User: How can a nanobody grip a site where exposed hydrophobic side chains sit among charged ones? The target is small ribosomal subunit protein eS24 from unclassified Candidatus Bathyarchaeota.

Target sequence: MELKHVTYRYNPLLERKEVYFEIDHSDVGSTPKRAEVRKLLAEHFGVEVGKVIVRKIETTTGTMVTRGEAHIYDSVEMAMFVEPDYILKRNQVITEEGEKAEEASEG

Starting nanobody: EVQLLESGGGEVQPGGSLRLSCAASGFTINRYIMSWYRQAPGKQREWVSHINPFGSTGYAESVKGRFTISRDNAKNTLYLQMSSLRAEDTAVYYCARLEPIDYGYTLVWGQGTLVTVKP

Structure prediction before any mutation:
Amino acid sequence: MELKHVTYRYNPLLERKEVYFEIDHSDVGSTPKRAEVRKLLAEHFGVEVGKVIVRKIETTTGTMVTRGEAHIYDSVEMAMFVEPDYILKRNQVITEEGEKAEEASEG
Amino acid sequence: EVQLLESGGGEVQPGGSLRLSCAASGFTINRYIMSWYRQAPGKQREWVSHINPFGSTGYAESVKGRFTISRDNAKNTLYLQMSSLRAEDTAVYYCARLEPIDYGYTLVWGQGTLVTVKP
């Protein structure tokens, strides 16, 4: 699967990129999982995956294209401060207990 | 109730300095993103600077290097140190508390304090 039409604007108050993107998933056929989208965006922007919060992904019926919105924060701490817990859990930034998920030590 | 009270505005010569203060009550400033905005006559209110709960700061490009945001958590007070002031810095300056929401954020505003830089 491949990212396409990636655009963003920077929100300095919330210290984040507000990203709009498309994914062509013709090669796999199925709707991308949130974790896969987070990794694609992290690689595209050269950031730690923990800073990437996928807000919304939608696949148009009958297409192999998914559209989405994400926030990429300058820090994980800011992501945890701004985003509601259900979004953080859905993105595996925090655990079911609400604790910060582990990050790669080099990342 | 939540209140923000700005002070420290006044008239100043170009190249001069002022320090603005914002006394907060009804909440603890270090638990919120606190910010300064300004509104020049005939213009929309614009962001100037912020400080987040973790101490990280940001500045609008037009004030970077000249303005410094800070806070004193013991006094529950936000500051804006302004230096190298220019005529275009003339505006009413507002302290604001930012609260994130799903669709962006909301702001709680102070009453404002006028800064006039003489041409």

Reply: It has to cover the greasy surface while leaving the charges with water or a partner. Here the target offers Pro12, Leu13 and Leu14 on a loop, helical Glu77, Met78, Phe81 and Val82, and Glu15, Arg16 and Arg55 on strands. Numbering is sequential along each chain, with no antibody scheme. All structures and outcomes here are computed, not measured.

User: What happens with isoleucine in place of the binder's Phe54?

Reply: Phe54, in CDR2, lies against target Glu77, Met78 and Phe81. The mutant falls far behind the starting design in the prediction. It has no reliable pose, but a branched side chain may cover this helix less well than a flat ring.

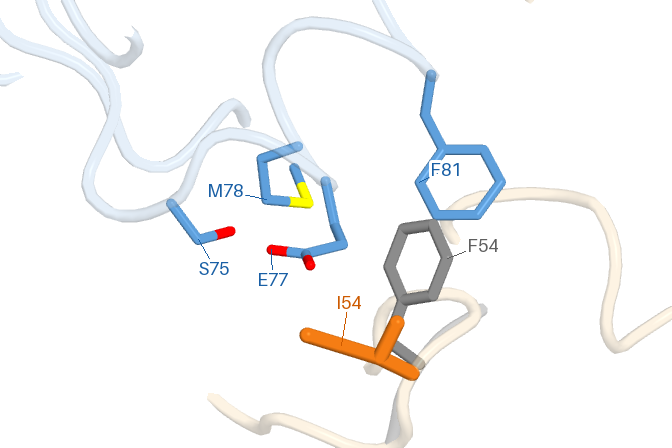
Isoleucine in place of Phe54 near target Glu77, Met78 and Phe81, with the old side chain gray, the new one orange and target residues blue. In every panel, a dashed line is a polar contact in that particular model; the text follows the consensus of the predictions, so the two can differ.

User: And leucine in place of Phe54?

Reply: The same helix contacts are at stake, and predicted binding is much weaker. The complex is again uncertain. Hydrophobicity alone seems insufficient here.

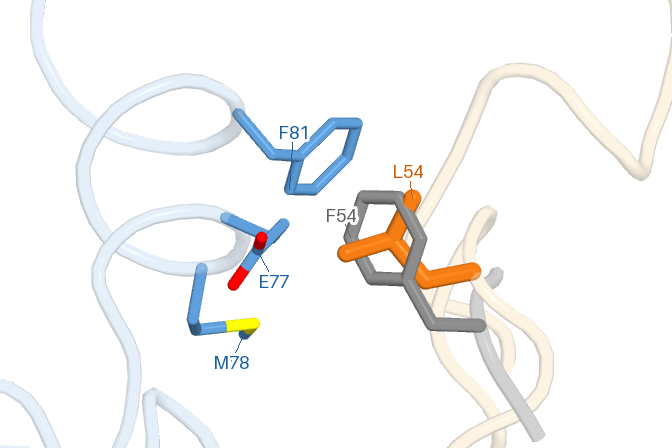
Leucine in place of Phe54, beside target Glu77, Met78 and Phe81.

User: What about something polar, asparagine in place of Phe54?

Reply: Exchanging that ring for an amide is computed to be very unfavorable. No dependable pose emerges; asparagine is probably too small and polar to cover target Met78 and Phe81.

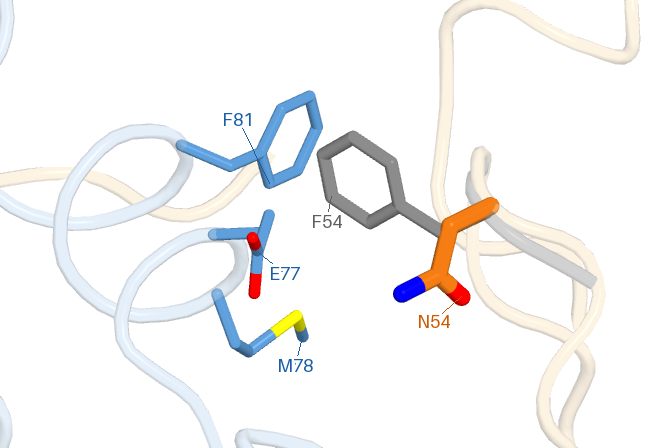
Asparagine in place of Phe54, laid onto the earlier pose with target Glu77, Met78 and Phe81.

User: How does proline in place of Arg31 fare?

Reply: Arg31, in the binder's CDR1, only grazes target Phe81. This mutant underperforms in silico and cannot be placed with confidence. So slight a contact explains little, though proline might distort the loop.

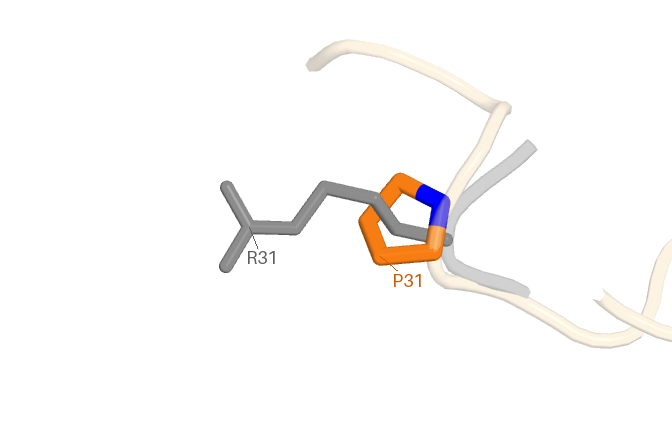
Proline in place of Arg31, with no target residue close enough to draw.

User: And phenylalanine in place of Pro53?

Reply: Pro53, in CDR2, rests on target Phe81. The mutant comes out far behind in the prediction. Its docking is unresolved, but the larger side chain may crowd the helix, or the turn may depend on proline.

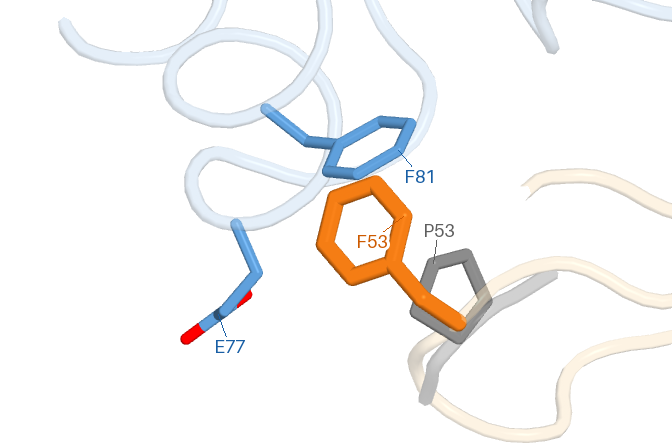
Phenylalanine in place of Pro53, laid onto the earlier pose with target Glu77 and Phe81.

User: What does glycine in place of Asp102 do?

Reply: Asp102, in CDR3, holds target Arg55 through a salt bridge and a backbone hydrogen bond. The mutant outperforms the start in silico and becomes the running best. Gly102 keeps the backbone bond, while binder Tyr103 gains a backbone hydrogen bond to target Arg16 and settles against target Arg55. Those gains plausibly outweigh the lost salt bridge.

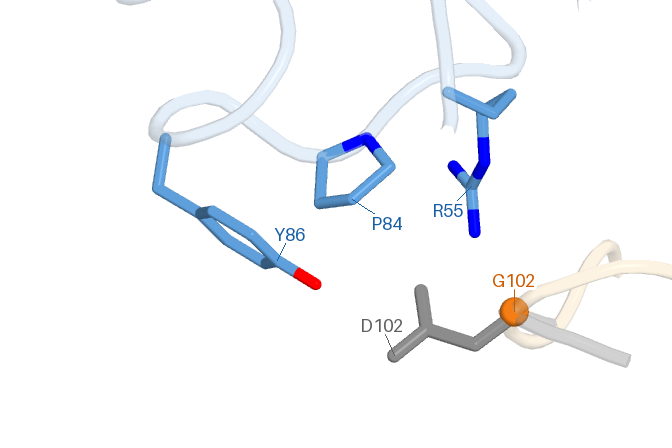
Glycine in place of Asp102, near target Arg55, Pro84 and Tyr86.

User: Keeping Gly102, what about methionine in place of Phe54 and arginine in place of Ser56?

Reply: In CDR2, Phe54 covers the target helix and Ser56 brushes target Glu15. Predicted binding is far weaker, with no trustworthy pose. Losing the ring is a likely cause, but neither change is isolated.

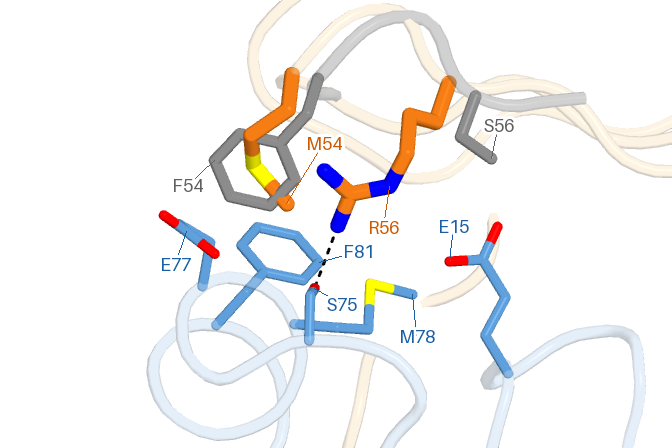
Methionine in place of Phe54 and arginine in place of Ser56, near target Glu15, Glu77, Met78 and Phe81.

User: And tryptophan in place of Ile33 with isoleucine in place of Phe54?

Reply: Ile33, in CDR1, shares target Met78 and Phe81 with binder Phe54. The pair underperforms badly in silico, and its placement is uncertain. Isoleucine at 54 could account for that alone, so tryptophan's effect is unknown.

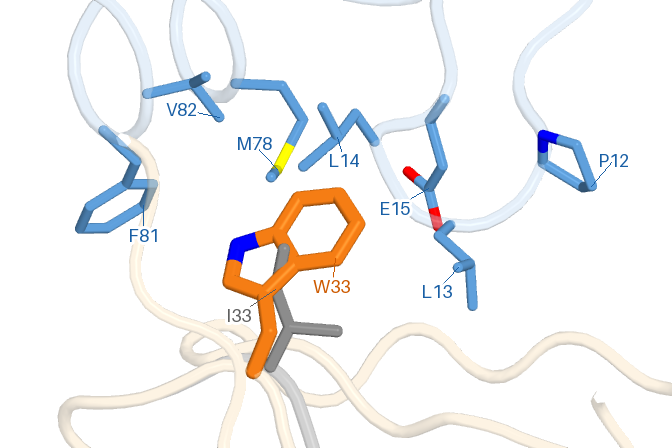
Tryptophan in place of Ile33, with target residues including Leu13, Met78 and Phe81.

User: What if isoleucine in place of Phe54 is the only change to the running best?

Reply: The ring still meets target Glu77, Met78 and Phe81 in this background, and replacing it is computed to be strongly unfavorable. There is no convincing pose, so Gly102 apparently cannot compensate.

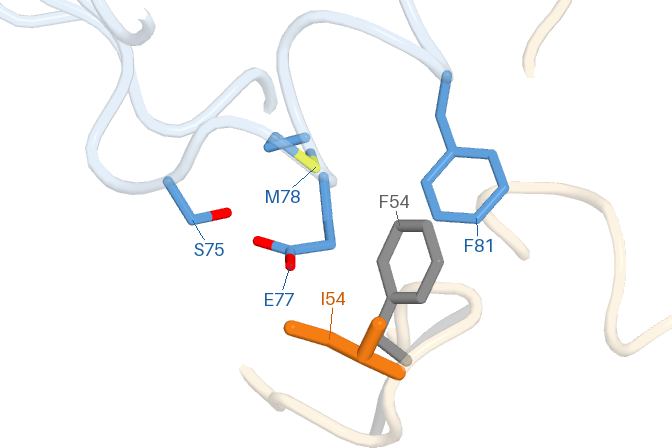
Isoleucine in place of Phe54, near target Ser75, Glu77, Met78 and Phe81.

User: How about threonine in place of Gly102?

Reply: The binder's Gly102 makes a backbone hydrogen bond to target Arg55. This mutant comes out behind in the prediction. Thr102 leans on target Tyr86 instead, and binder Tyr103 loses its hold on target Arg16 and Arg55. Branching close to the backbone may shift the loop away from the strands.

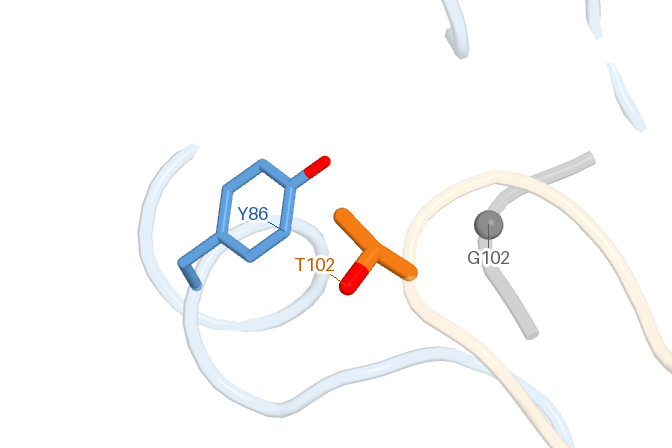
Threonine in place of Gly102 near target Tyr86, with the old binder laid onto the new pose.

User: And isoleucine in place of Pro100?

Reply: Pro100, in CDR3, sits against target Val82. Predicted binding is stronger, so Ile100 joins Gly102 in the running best. Isoleucine touches the same valine, and binder Gly102 loses its bond to target Arg55, so the contacts do not explain the gain. A snugger hydrophobic fit is one possibility.

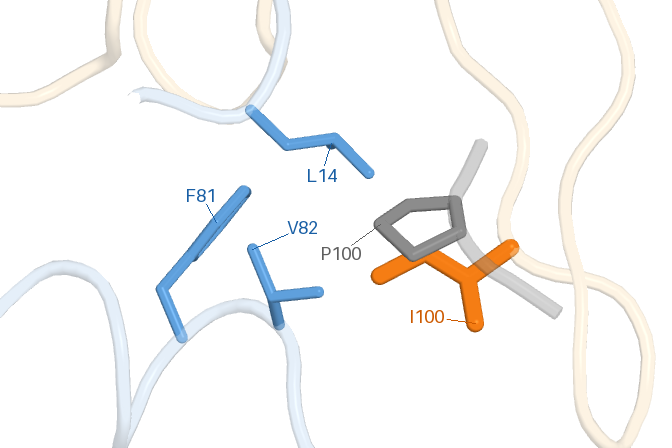
Isoleucine in place of Pro100, near target Leu14, Phe81 and Val82.

User: What follows from tyrosine in place of His50 and glutamine in place of Pro53?

Reply: In CDR2, His50 contacts target Leu13 and Glu15, hydrogen bonding to the latter, while Pro53 meets target Phe81. Together the changes are computed to be highly unfavorable. Yet those contacts persist, binder Tyr50 adds target Pro12, and binder Tyr103 reaches target His71. The contacts leave the loss unexplained, and either change could be responsible.

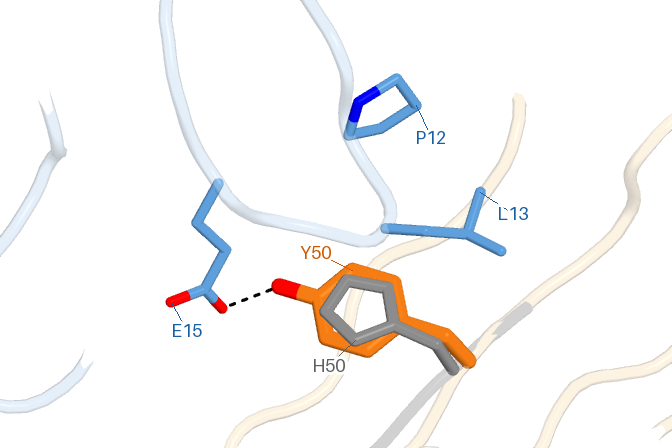
Tyrosine in place of His50, beside target Pro12, Leu13 and Glu15.

User: And alanine in place of Leu98 with aspartate in place of Gly102?

Reply: In CDR3, Leu98 lies on target Leu13 and Leu14, while Gly102 now lacks a steady partner. The mutant comes out ahead in the prediction, and both changes enter the running best. Ala98 hardly reaches target Leu13, but Asp102 regains the backbone bond and salt bridge to target Arg55. That may offset the lost packing, although neither change can be credited alone.

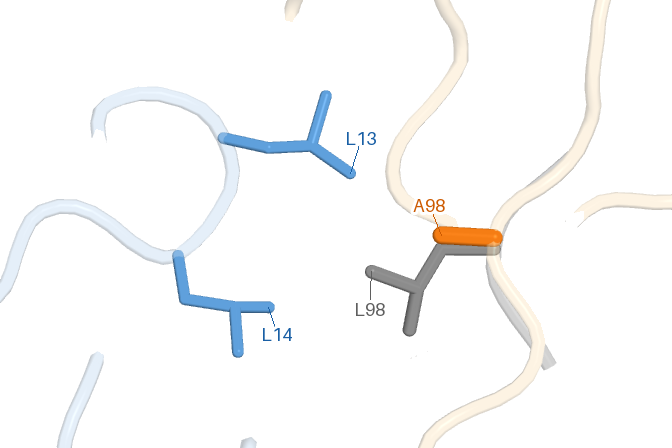
Alanine in place of Leu98, beside target Leu13 and Leu14.

User: What about methionine in place of Ser35 and leucine in place of Pro53?

Reply: Ser35, in CDR1, skims target Leu13, and binder Pro53 rests on target Phe81. Predicted binding is much weaker, with no well-defined complex. Added bulk at either position, or an altered CDR2 turn, might be the cause.

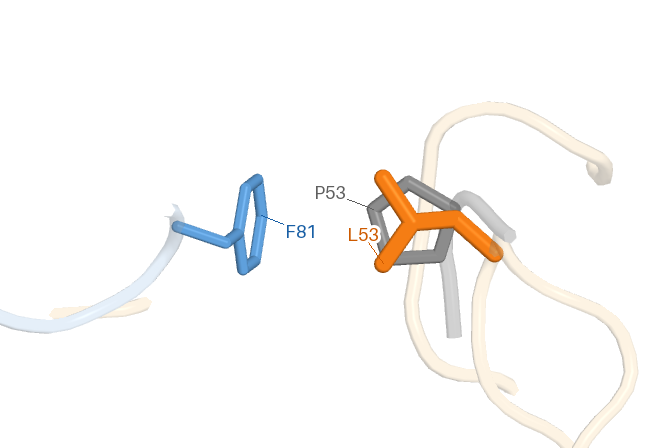
Leucine in place of Pro53, beside target Phe81.

User: How does this running best take asparagine in place of Phe54?

Reply: Phe54 still spans target Glu77, Met78 and Phe81. The mutant underperforms by a wide margin in silico. Asn54 only hydrogen bonds to target Glu77, and CDR3 loses its salt bridge to target Arg55 and backbone bond to target Arg16. The ring may therefore help seat the whole binder.

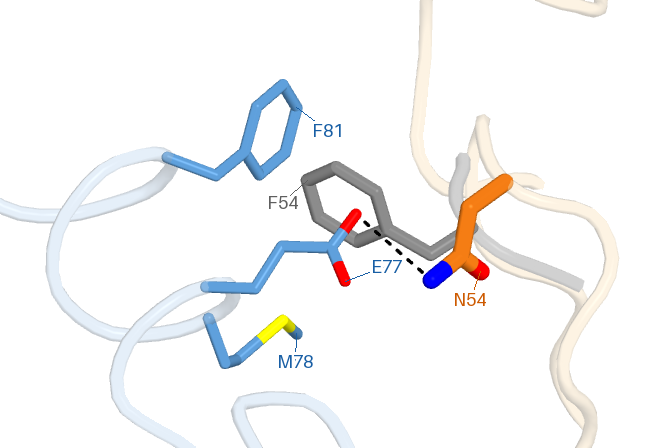
Asparagine in place of Phe54, near target Glu77, Met78 and Phe81.

User: And proline in place of Asp102?

Reply: The binder's Asp102 has its salt bridge and backbone bond to target Arg55. Predicted binding is about the same, so aspartate stays. Proline keeps just the backbone bond, suggesting that neither charge nor glycine's flexibility is essential here.

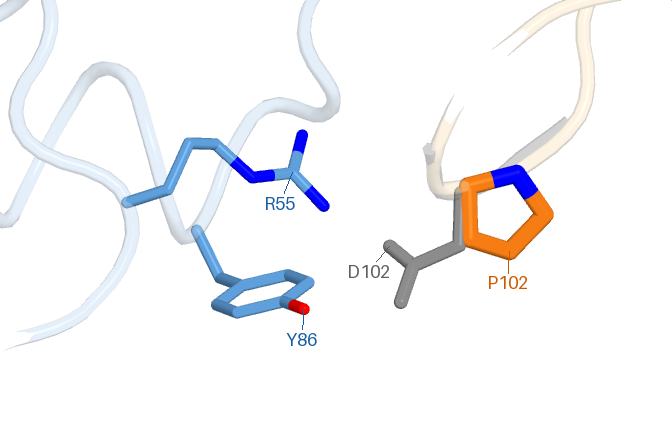
Proline in place of Asp102, near target Arg55 and Tyr86.

User: What does phenylalanine in place of Tyr103 do?

Reply: Tyr103, in CDR3, makes a backbone hydrogen bond to target Arg16. The mutant comes out roughly level in the prediction, and tyrosine is retained. Phe103 only brushes target Arg16 and Arg55, so the hydroxyl and that bond seem to add little in this background.

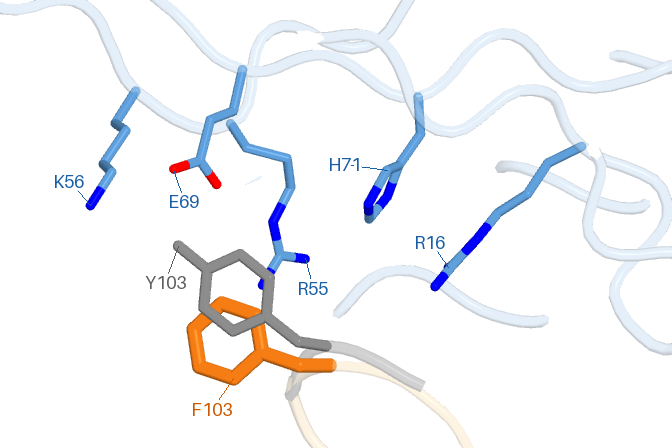
Phenylalanine in place of Tyr103, with target residues including Arg16, Arg55 and His71.

User: And leucine in place of Arg31 with histidine in place of Phe54?

Reply: The binder's Arg31 grazes target Phe81, while its Phe54 covers the helix. This combination is computed to be very unfavorable. Leu31 remains peripheral, and His54 touches target Glu77 but loses target Met78 and Phe81. A smaller, polar ring probably suits the patch poorly, though the two changes are not separated.

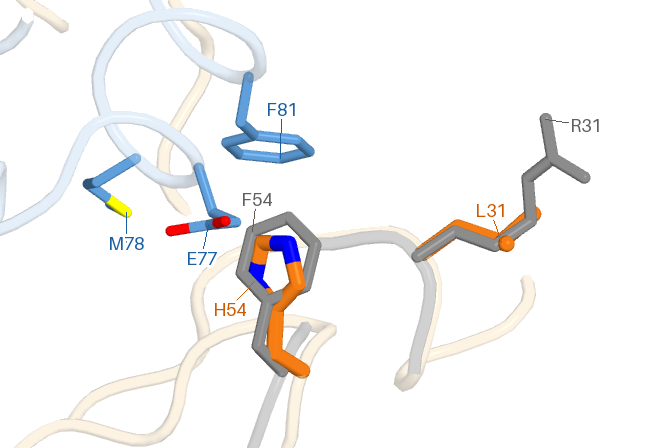
Histidine in place of Phe54 and leucine in place of Arg31, with target Glu77, Met78 and Phe81.

User: Which design is best overall?

Reply: The one with alanine in place of Leu98 and isoleucine in place of Pro100, with position 102 back at aspartate. It far outperforms the start in silico, and its interface is confidently predicted.

Final nanobody: EVQLLESGGGEVQPGGSLRLSCAASGFTINRYIMSWYRQAPGKQREWVSHINPFGSTGYAESVKGRFTISRDNAKNTLYLQMSSLRAEDTAVYYCARAEIIDYGYTLVWGQGTLVTVKP

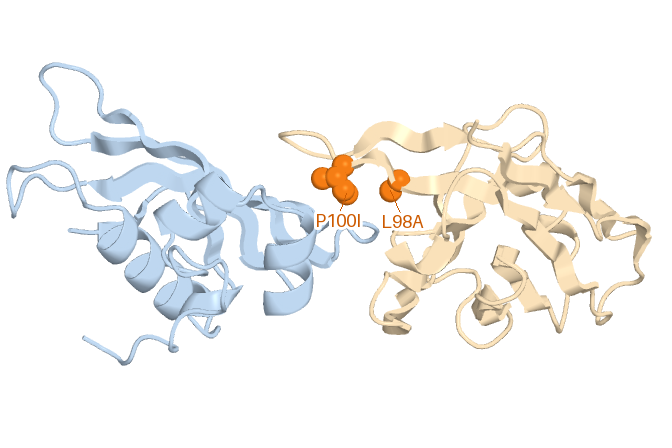
The whole final complex, with the target pale blue, the binder pale orange and side chains that differ from the start as orange spheres.

User: What does this target want from a binder?

Reply: The predictions favor phenylalanine at binder position 54, across target Glu77, Met78 and Phe81, with proline beside it at 53. Every mutant replacing either falls far behind.

In CDR3, they favor isoleucine over proline at 100, against target Val82, and accept a small residue at 98 alongside Asp102. Aspartate, proline or glycine can serve at 102, near target Arg55, depending on the surrounding loop. Either tyrosine or phenylalanine suits 103.

The modelled interface also covers the target's hydrophobic loop with binder Ile33, Trp47, His50 and Tyr105, while binder His50 and Asn52 hydrogen bond to target Glu15. None of these is tested by a lone change.

The predictions argue against aliphatic or small polar side chains at 54, phenylalanine at 53, proline at 31 and threonine at 102, and against assuming that extra contacts make a better design.